The target is the bacterial large ribosomal subunit protein uL24: MQKLKINDEVLVRSGRDKGKRGLILKLDYKNGRVLVKGVNLRKKAMRPSQANPNGGFVEAERSIAISTVGVVSPKSQKAGRVKIAEQGGKKVRVLVKCGSALK

The starting design is an 84-residue minibinder: SKFDVKEIKKKYIQEIKQEIQEAIKKAQKNGEAVNPTKVKEELDKYVDKLRKALEEAGEDDPEDIIQPVYQIIWEVIEEAFFPD

In silico complex, binder last:
Amino acid sequence: MQKLKINDEVLVRSGRDKGKRGLILKLDYKNGRVLVKGVNLRKKAMRPSQANPNGGFVEAERSIAISTVGVVSPKSQKAGRVKIAEQGGKKVRVLVKCGSALK
Amino acid sequence: SKFDVKEIKKKYIQEIKQEIQEAIKKAQKNGEAVNPTKVKEELDKYVDKLRKALEEAGEDDPEDIIQPVYQIIWEVIEEAFFPD
Repeated sequence: MQKLKINDEVLVRSGRDKGKRGLILKLDYKNGRVLVKGVNLRKKAMRPSQANPNGGFVEAERSIAISTVGVVSPKSQKAGRVKIAEQGGKKVRVLVKCGSALK
Repeated sequence: SKFDVKEIKKKYIQEIKQEIQEAIKKAQKNGEAVNPTKVKEELDKYVDKLRKALEEAGEDDPEDIIQPVYQIIWEVIEEAFFPD
């Protein structure tokens, strides 16, 4: 069971986007990276094509390190580290600082 | 009642790929830039349909199947927007 899941709300705890919150869009555990909606927005060039020969730019999220985010509990609104615990014979994710279960 | 989980997943992923291609084609006709995050958000309804189909098929933990589907969605989006 992974500690982070797509569509978790996270708080950025460090770096240039510290204090921003958003939903996880993409996870890359192999490289320790995460995409968070509205965080680390950069202009990215789109490929020129015959229908659009000049190409274009779109503003999109760039990944940040997983270590810089904390999961926000929807119940307590606290953000922090997640651990795997057992409740009723099933493994569940819980927020360490408040014990709130996550999905 | 856990039959055809692989076929259910394959069908919904195929529909998602088609919807991404349609969204890009529509934006190119209109001269609009297509935001990859907005495309992903519009595809959440197809992921919800897959989740419900897996639950109805008796899958014990549909999220173990759903989370990799989100990764596939982003792979398709990245290929369409940033092929390099």

The site spans strands and loops of the target. It offers hydrophobic side chains such as Ile6, Leu25, Met46 and Val58, among polar and charged ones such as Lys5, Asn7, Lys37 and Glu59. All structures and effects described here come from computation, and none has been measured. Each design is compared with the reference, the best design up to that point, and mutations are always in the binder.

The first design is Tyr70→Val + Trp74→Met, in helix 3. The starting binder has no reliable pose, so neither aromatic residue has known contacts. The pair is predicted to be harmful. The smaller side chains also leave the pose uncertain, so there is no structural explanation to offer.

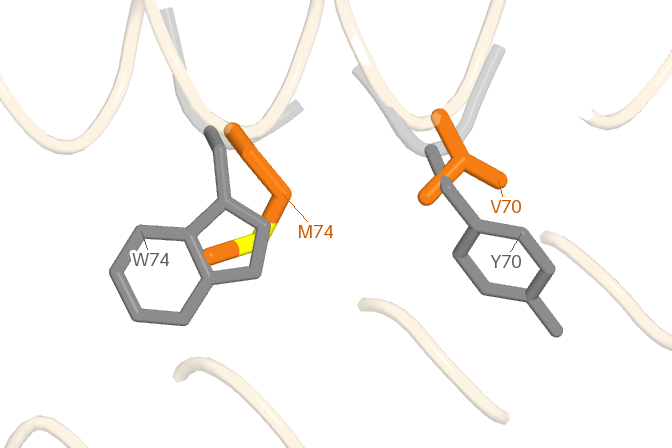
Tyr70→Val + Trp74→Met, with the old binder laid onto the new pose and no target residue near enough to draw; close-ups show old side chains in gray, new ones in orange and target residues in blue. Each close-up shows one of several predicted models, with close polar atoms joined by dashes; the description keeps to bonds found in a majority of the models.

Asn35→Asp + Tyr70→Trp + Phe81→Leu changes a loop residue and two in helix 3, again with no known contacts. These mutations are predicted to be harmful too. The binder still cannot be placed with confidence, and the starting design remains the reference.

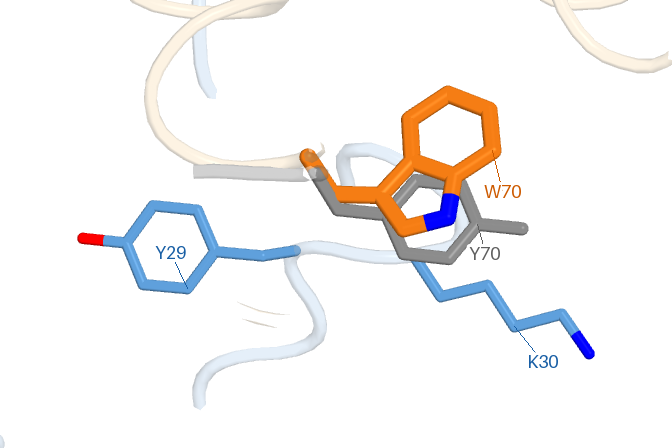
Tyr70→Trp near target Tyr29 and Lys30, with the old binder laid onto the new pose.

Val34→Ala + Gln71→Met alters the loop after helix 1 and a position in helix 3, both so far without defined partners. The combination is predicted to be helpful and becomes the reference. A pose now emerges, with Ala34 grazing target Val58 and Met71 grazing target Ile6. Such light contacts hardly explain the gain.

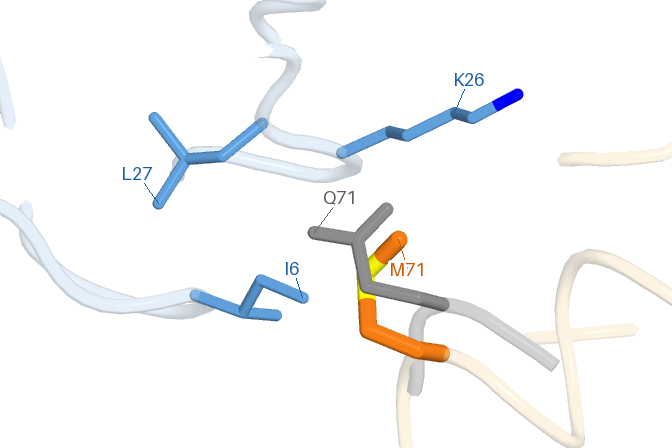
Gln71→Met with target Ile6, Lys26 and Leu27.

Next comes Gln28→Ile + Gln67→Asp. Gln28, in helix 1, hydrogen-bonds to the backbone of target Ala51. Gln67, in helix 3, lies against target Lys5 and Ile6 and hydrogen-bonds to the Ile6 backbone. Replacing both is predicted to be very harmful, and the pose becomes uncertain. Neither isoleucine nor a charged aspartate can donate a side-chain hydrogen bond as glutamine does, which may be the reason.

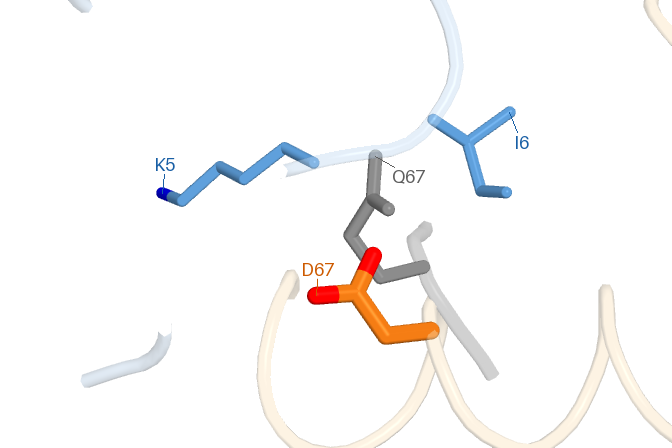
Gln67→Asp with target Lys5 and Ile6.

Ala33→Gln + Gln67→Trp changes the same glutamine, along with a loop alanine that brushes target Asn52. This pair is also predicted to be very harmful, with no dependable pose. Position 67 may need glutamine's slim shape and amide tip to reach the target backbone, though neither replacement is tested alone.

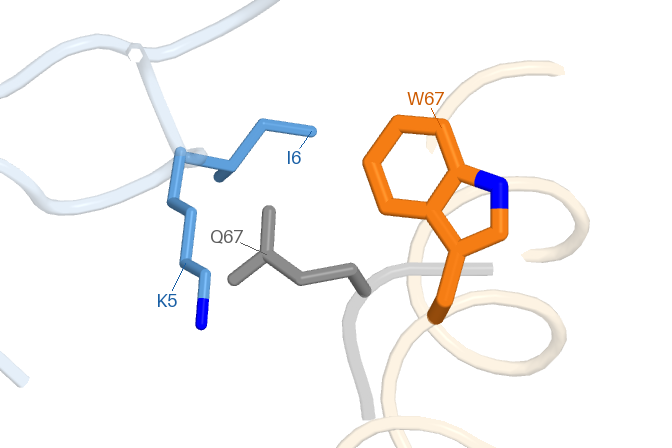
Gln67→Trp with target Lys5 and Ile6, the variant laid onto the reference pose.

Ala33→Met + Asn35→Arg + Pro36→Ile reworks the approach to helix 2. Ala33 lightly touches target Asn52, Asn35 rests on target Val58, and Pro36 just reaches that valine. The trio is predicted to be harmful, and the binder's placement is lost. Proline often suits the start of a helix, so removing it may contribute.

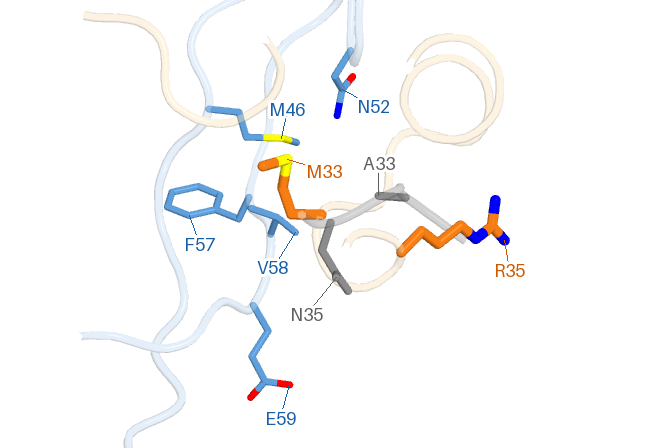
Ala33→Met + Asn35→Arg with target Met46, Asn52, Phe57, Val58 and Glu59, the variant laid onto the reference pose.

In Asn35→Arg + Glu41→Asp, the asparagine on target Val58 changes together with a helix 2 glutamate that forms a salt bridge to target Lys37. The result is predicted to be very helpful, and it is the new reference. Arg35 lies along target Glu59 and pairs with its charge, while Asp41 keeps the bridge to target Lys37.

The pose shifts as well. Ala33 and the Ala34 backbone engage target Phe57, and Gln28 swaps its hydrogen bond from target Ala51 to target Gly55. Thr37 loses a hydrogen bond to target Glu61, and Phe82 leaves target Met46. The added salt bridge is a plausible source of the gain, but Arg35 also appears in the previous design, so its companions matter.

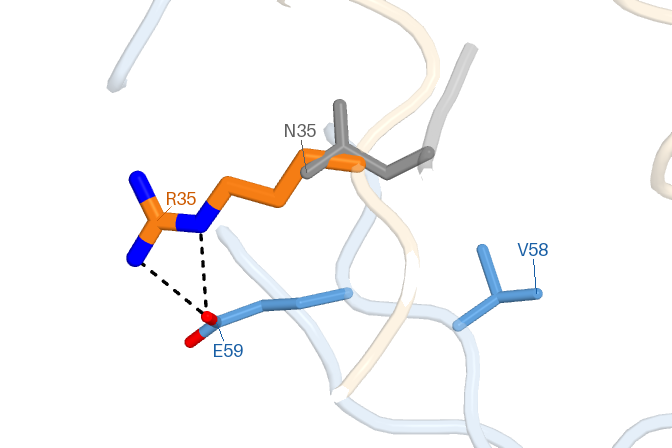
Asn35→Arg with target Val58 and Glu59.

Pro36→Ser + Asp84→Asn replaces a proline now seated on target Val58 and Ala60, and the terminal aspartate that pairs with target Arg47. The change is predicted to be very harmful, leaving no credible pose. Losing the rigid, nonpolar ring or the side-chain charge could each account for this.

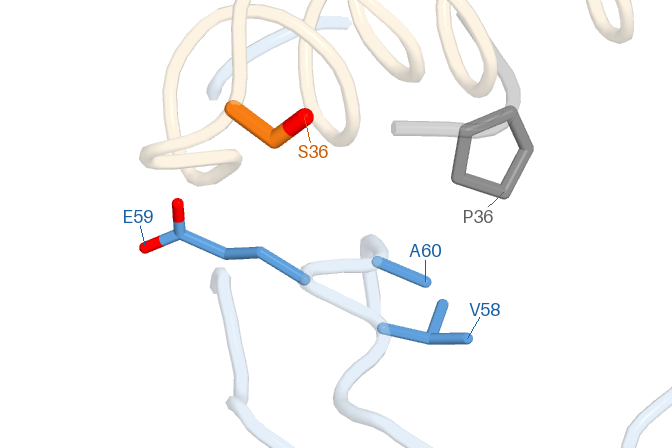
Pro36→Ser with target Val58, Glu59 and Ala60, the variant laid onto the reference pose.

Glu32→Asp + Ala34→Ser + Phe82→Tyr involves three loop residues. Glu32 has no steady partner, Ala34 makes backbone hydrogen bonds with target Phe57 and Glu59, and Phe82 nestles against target Lys44, Val58 and Ala60. Though conservative, the mutations are predicted to be very harmful, and the pose is again uncertain. Perhaps the added hydroxyls fit poorly against this largely nonpolar patch.

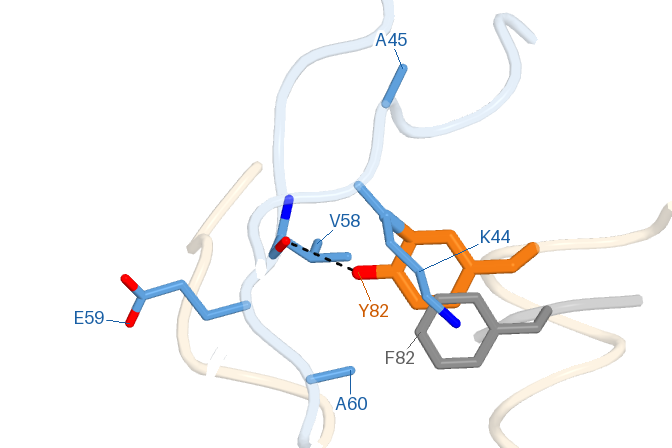
Phe82→Tyr with target Lys44, Ala45, Val58, Glu59 and Ala60.

Asp60→Glu + Glu63→Tyr + Tyr70→Asn covers helix 3 and the loop before it. Asp60 and Glu63 only skim target Lys90 and Lys5, respectively, while Tyr70 lies over target Ile6 and Asn7 and hydrogen-bonds to the latter. This design is predicted to be very harmful.

Glu60 has no steady contact, but Tyr63 meets target Lys5 and bonds to the target Ile6 backbone, and Met71 and Trp74 gain contacts too. Asn70 keeps only target Ile6, however, and Lys40 and Asp44 also lose their hydrogen bonds to target Asn7. The collapse of that network probably outweighs the additions.

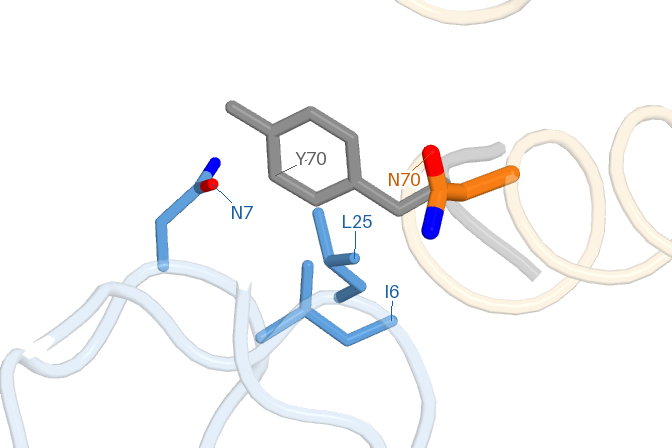
Tyr70→Asn with target Ile6, Asn7 and Leu25.

Ala33→Val + Asp60→Glu + Glu63→Asp revisits the two lightly engaged acids and changes an alanine that sits against target Lys43, Phe57 and Val58. It is predicted to be helpful, so all three mutations are carried forward. Asp63 forms a salt bridge with target Lys5, Glu60 still only skims target Lys90, and Val33 has no steady partner.

Gln28 and Ala34 give up their hydrogen bonds to the target backbone, while Ile24 and Phe81 settle on target Ala51 and Phe82 returns to target Met46. The charge pair and the extra hydrophobic packing may together explain the gain.

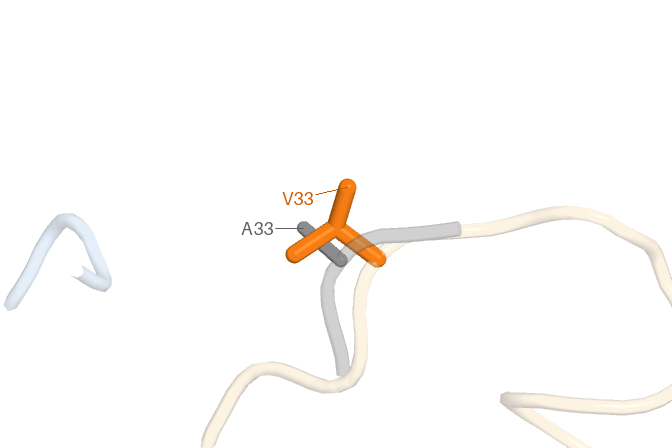
Ala33→Val, with the old binder laid onto the new pose and no target residue near enough to draw.

Val33→Met + Asp44→Lys changes that unengaged valine and a helix 2 aspartate hydrogen-bonded to target Asn7. The prediction is that this is very harmful. Met33 reaches target Phe57 and Val58, and Met71 meets target Lys26, but Lys44 of the binder finds no partner. Lys40 also lets go of target Asn7, and Ala80 loses its backbone bond to target Ser49. Reversing a charge beside the target Asn7 network is a likely culprit.

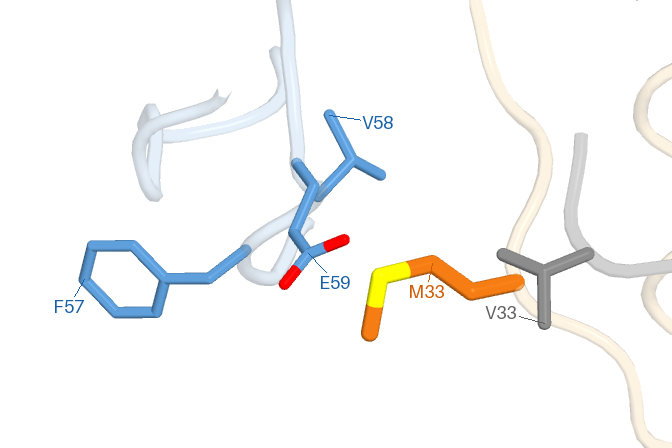
Val33→Met with target Phe57, Val58 and Glu59.

Val33→Met + Met71→Asn combines the same loop mutation with a change to the methionine that grazes target Ile6. It too is predicted to be very harmful. Asn71 bonds to the backbone of target Leu27, but the pose shifts, Met33 makes only faint contact, and Thr37 and Asp41 both leave target Lys37. Every design with Met33 has lost ground, although other mutations always accompany it.

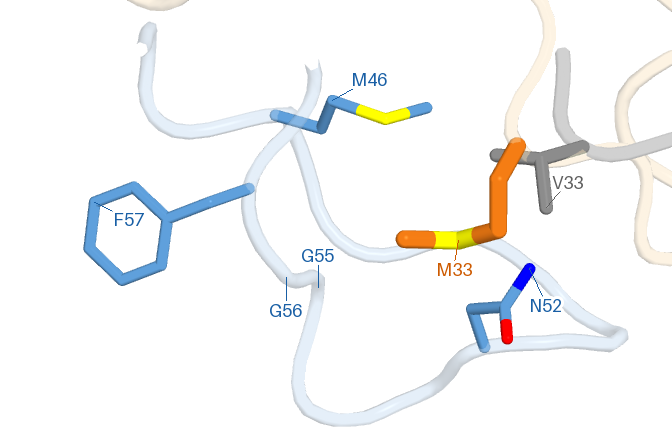
Val33→Met with target Met46, Asn52, Gly55, Gly56 and Phe57, the old binder laid onto the new pose.

In Lys11→Arg + Pro36→Ile, the helix 1 lysine has no steady contact, and the proline now just brushes target Val58 and Glu59. These mutations are predicted to be very harmful. Arg11 stays unengaged and Ile36 rests on target Ala60, while the binder shifts and loses contacts with target Asn7, Ser49 and Ala51. Pro36 may matter more for shaping the backbone than for what it touches.

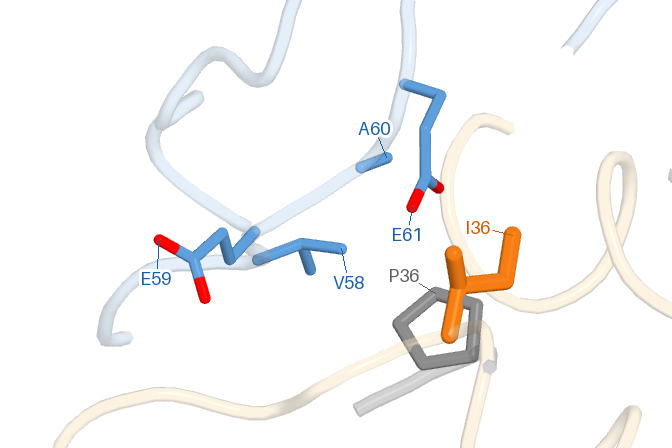
Pro36→Ile with target Val58, Glu59, Ala60 and Glu61.

Thr37→Ser + Phe81→Leu trims two side chains: Thr37 sits on target Leu25 and Lys37, and Phe81 on target Met46 and Ala51. The smaller pair is predicted to be harmful. Ser37 keeps both partners, whereas Leu81 trades its packing for a backbone hydrogen bond with target Arg47. Val33 and Met71 gain contacts, but the bonds to target Asn7 from Asp44 and to target Ser49 from Ala80 disappear. Leucine may cover this loop less well than an aromatic ring.

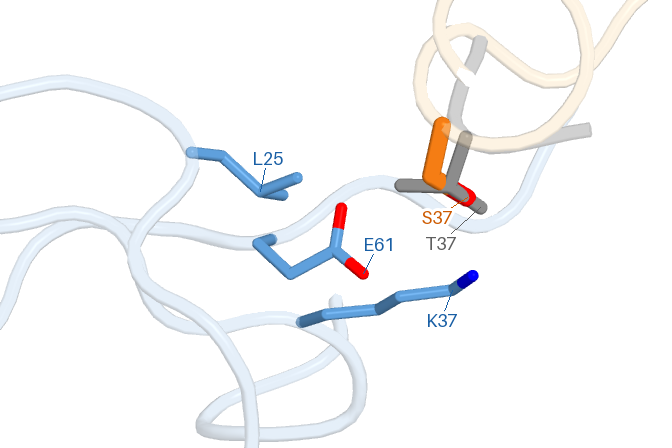
Thr37→Ser with target Leu25, Lys37 and Glu61.

Gln28→Glu + Lys40→Ile replaces a glutamine that now only grazes target Ala51, and a helix 2 lysine that lies on target Leu25 and hydrogen-bonds to target Asn7. The effect is predicted to be very harmful, with no trustworthy pose. Isoleucine could supply lysine's nonpolar contact but not its hydrogen bond, which may be what matters.

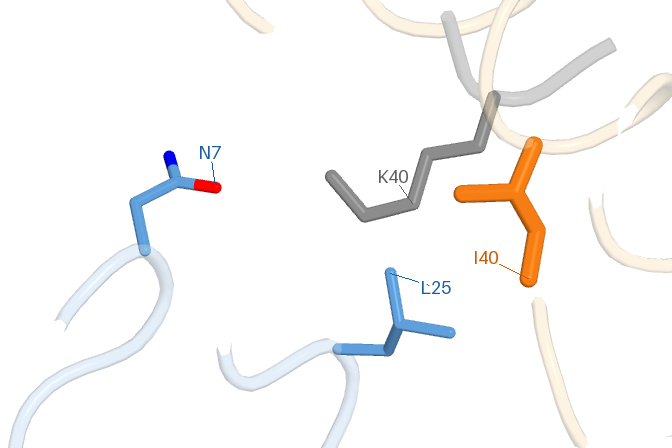
Lys40→Ile with target Asn7 and Leu25.

Asp63→Pro + Phe81→Val alters both ends of helix 3, where Asp63 pairs with target Lys5 and Phe81 covers target Met46 and Ala51. This is predicted to be very harmful, and the pose is unresolved. Proline has no charge and valine has little reach, so both anchors are probably weakened.

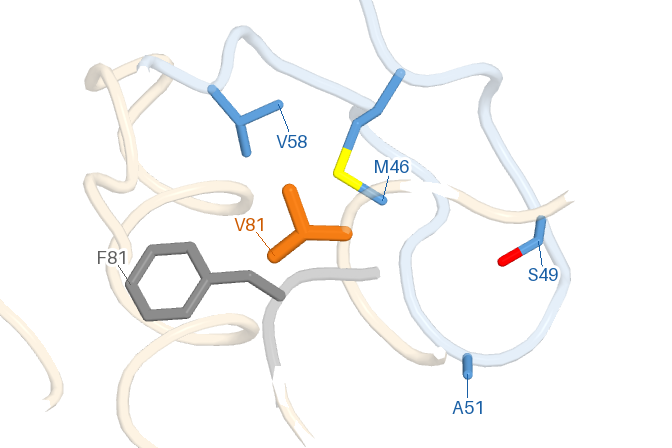
Phe81→Val with target Met46, Ser49, Ala51 and Val58.

Glu60→Arg + Asp63→Trp replaces the acid that skims target Lys90 and the one bridged to target Lys5. The pair is predicted to be very harmful, and the binder cannot be reliably placed. Removing two negative charges and adding a positive one near these lysines likely turns attraction into repulsion.

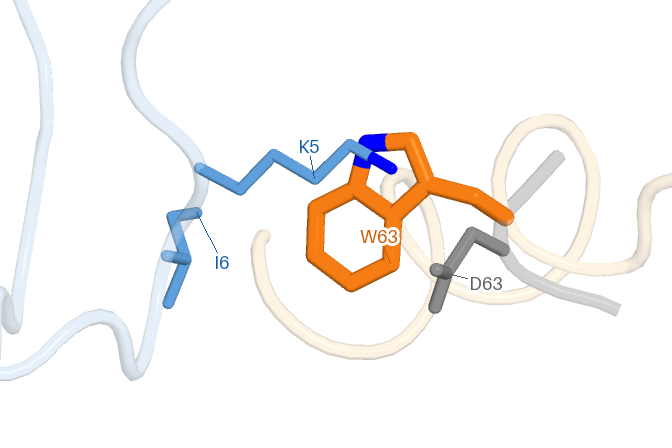
Asp63→Trp with target Lys5 and Ile6, the variant laid onto the reference pose.

The best design overall carries Ala33→Val + Val34→Ala + Asn35→Arg + Glu41→Asp + Asp60→Glu + Glu63→Asp + Gln71→Met. It is predicted to be far better than the start, with a confidently modelled interface.

Its sequence is: SKFDVKEIKKKYIQEIKQEIQEAIKKAQKNGEVARPTKVKDELDKYVDKLRKALEEAGEEDPDDIIQPVYMIIWEVIEEAFFPD

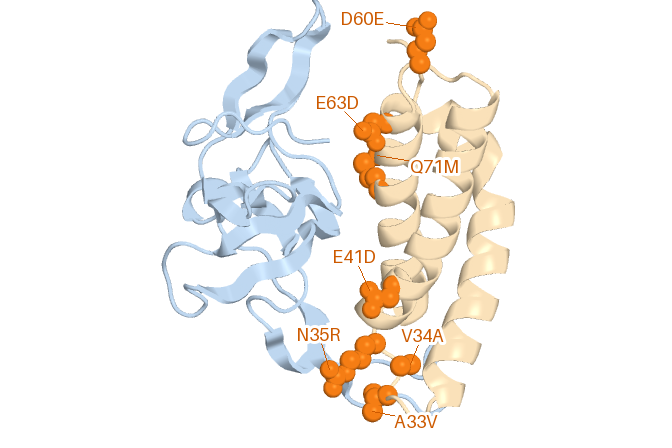
The whole final complex, with the target in pale blue, the binder in pale orange and side chains that differ from the start as orange spheres.

The predictions favor a binder that matches this target's charges: Asp63 for target Lys5, Asp41 for target Lys37, Glu78 for target Lys26 and Arg35 for target Glu59. They also favor a polar network, with Lys40, Asp44 and Tyr70 hydrogen-bonded to target Asn7, and Gln67 to the target Ile6 backbone. Aromatic rings provide much of the packing, with Trp74 on target Leu25, Lys26 and Leu35, Phe81 on target Met46 and Ala51, and Phe82 on target Lys44, Met46 and Val58. At the edge, Gln21, Ile24 and the Ala80 backbone hold the loop from target Ser49 to Ala51.

Since no mutation is tested alone, the warnings are inferences. The predictions disfavor shrinking the aromatics, replacing Pro36 or Gln67, putting methionine at binder position 33, removing the acids near the target's lysines, and giving up the hydrogen bonds to target Asn7, even in exchange for new contacts elsewhere.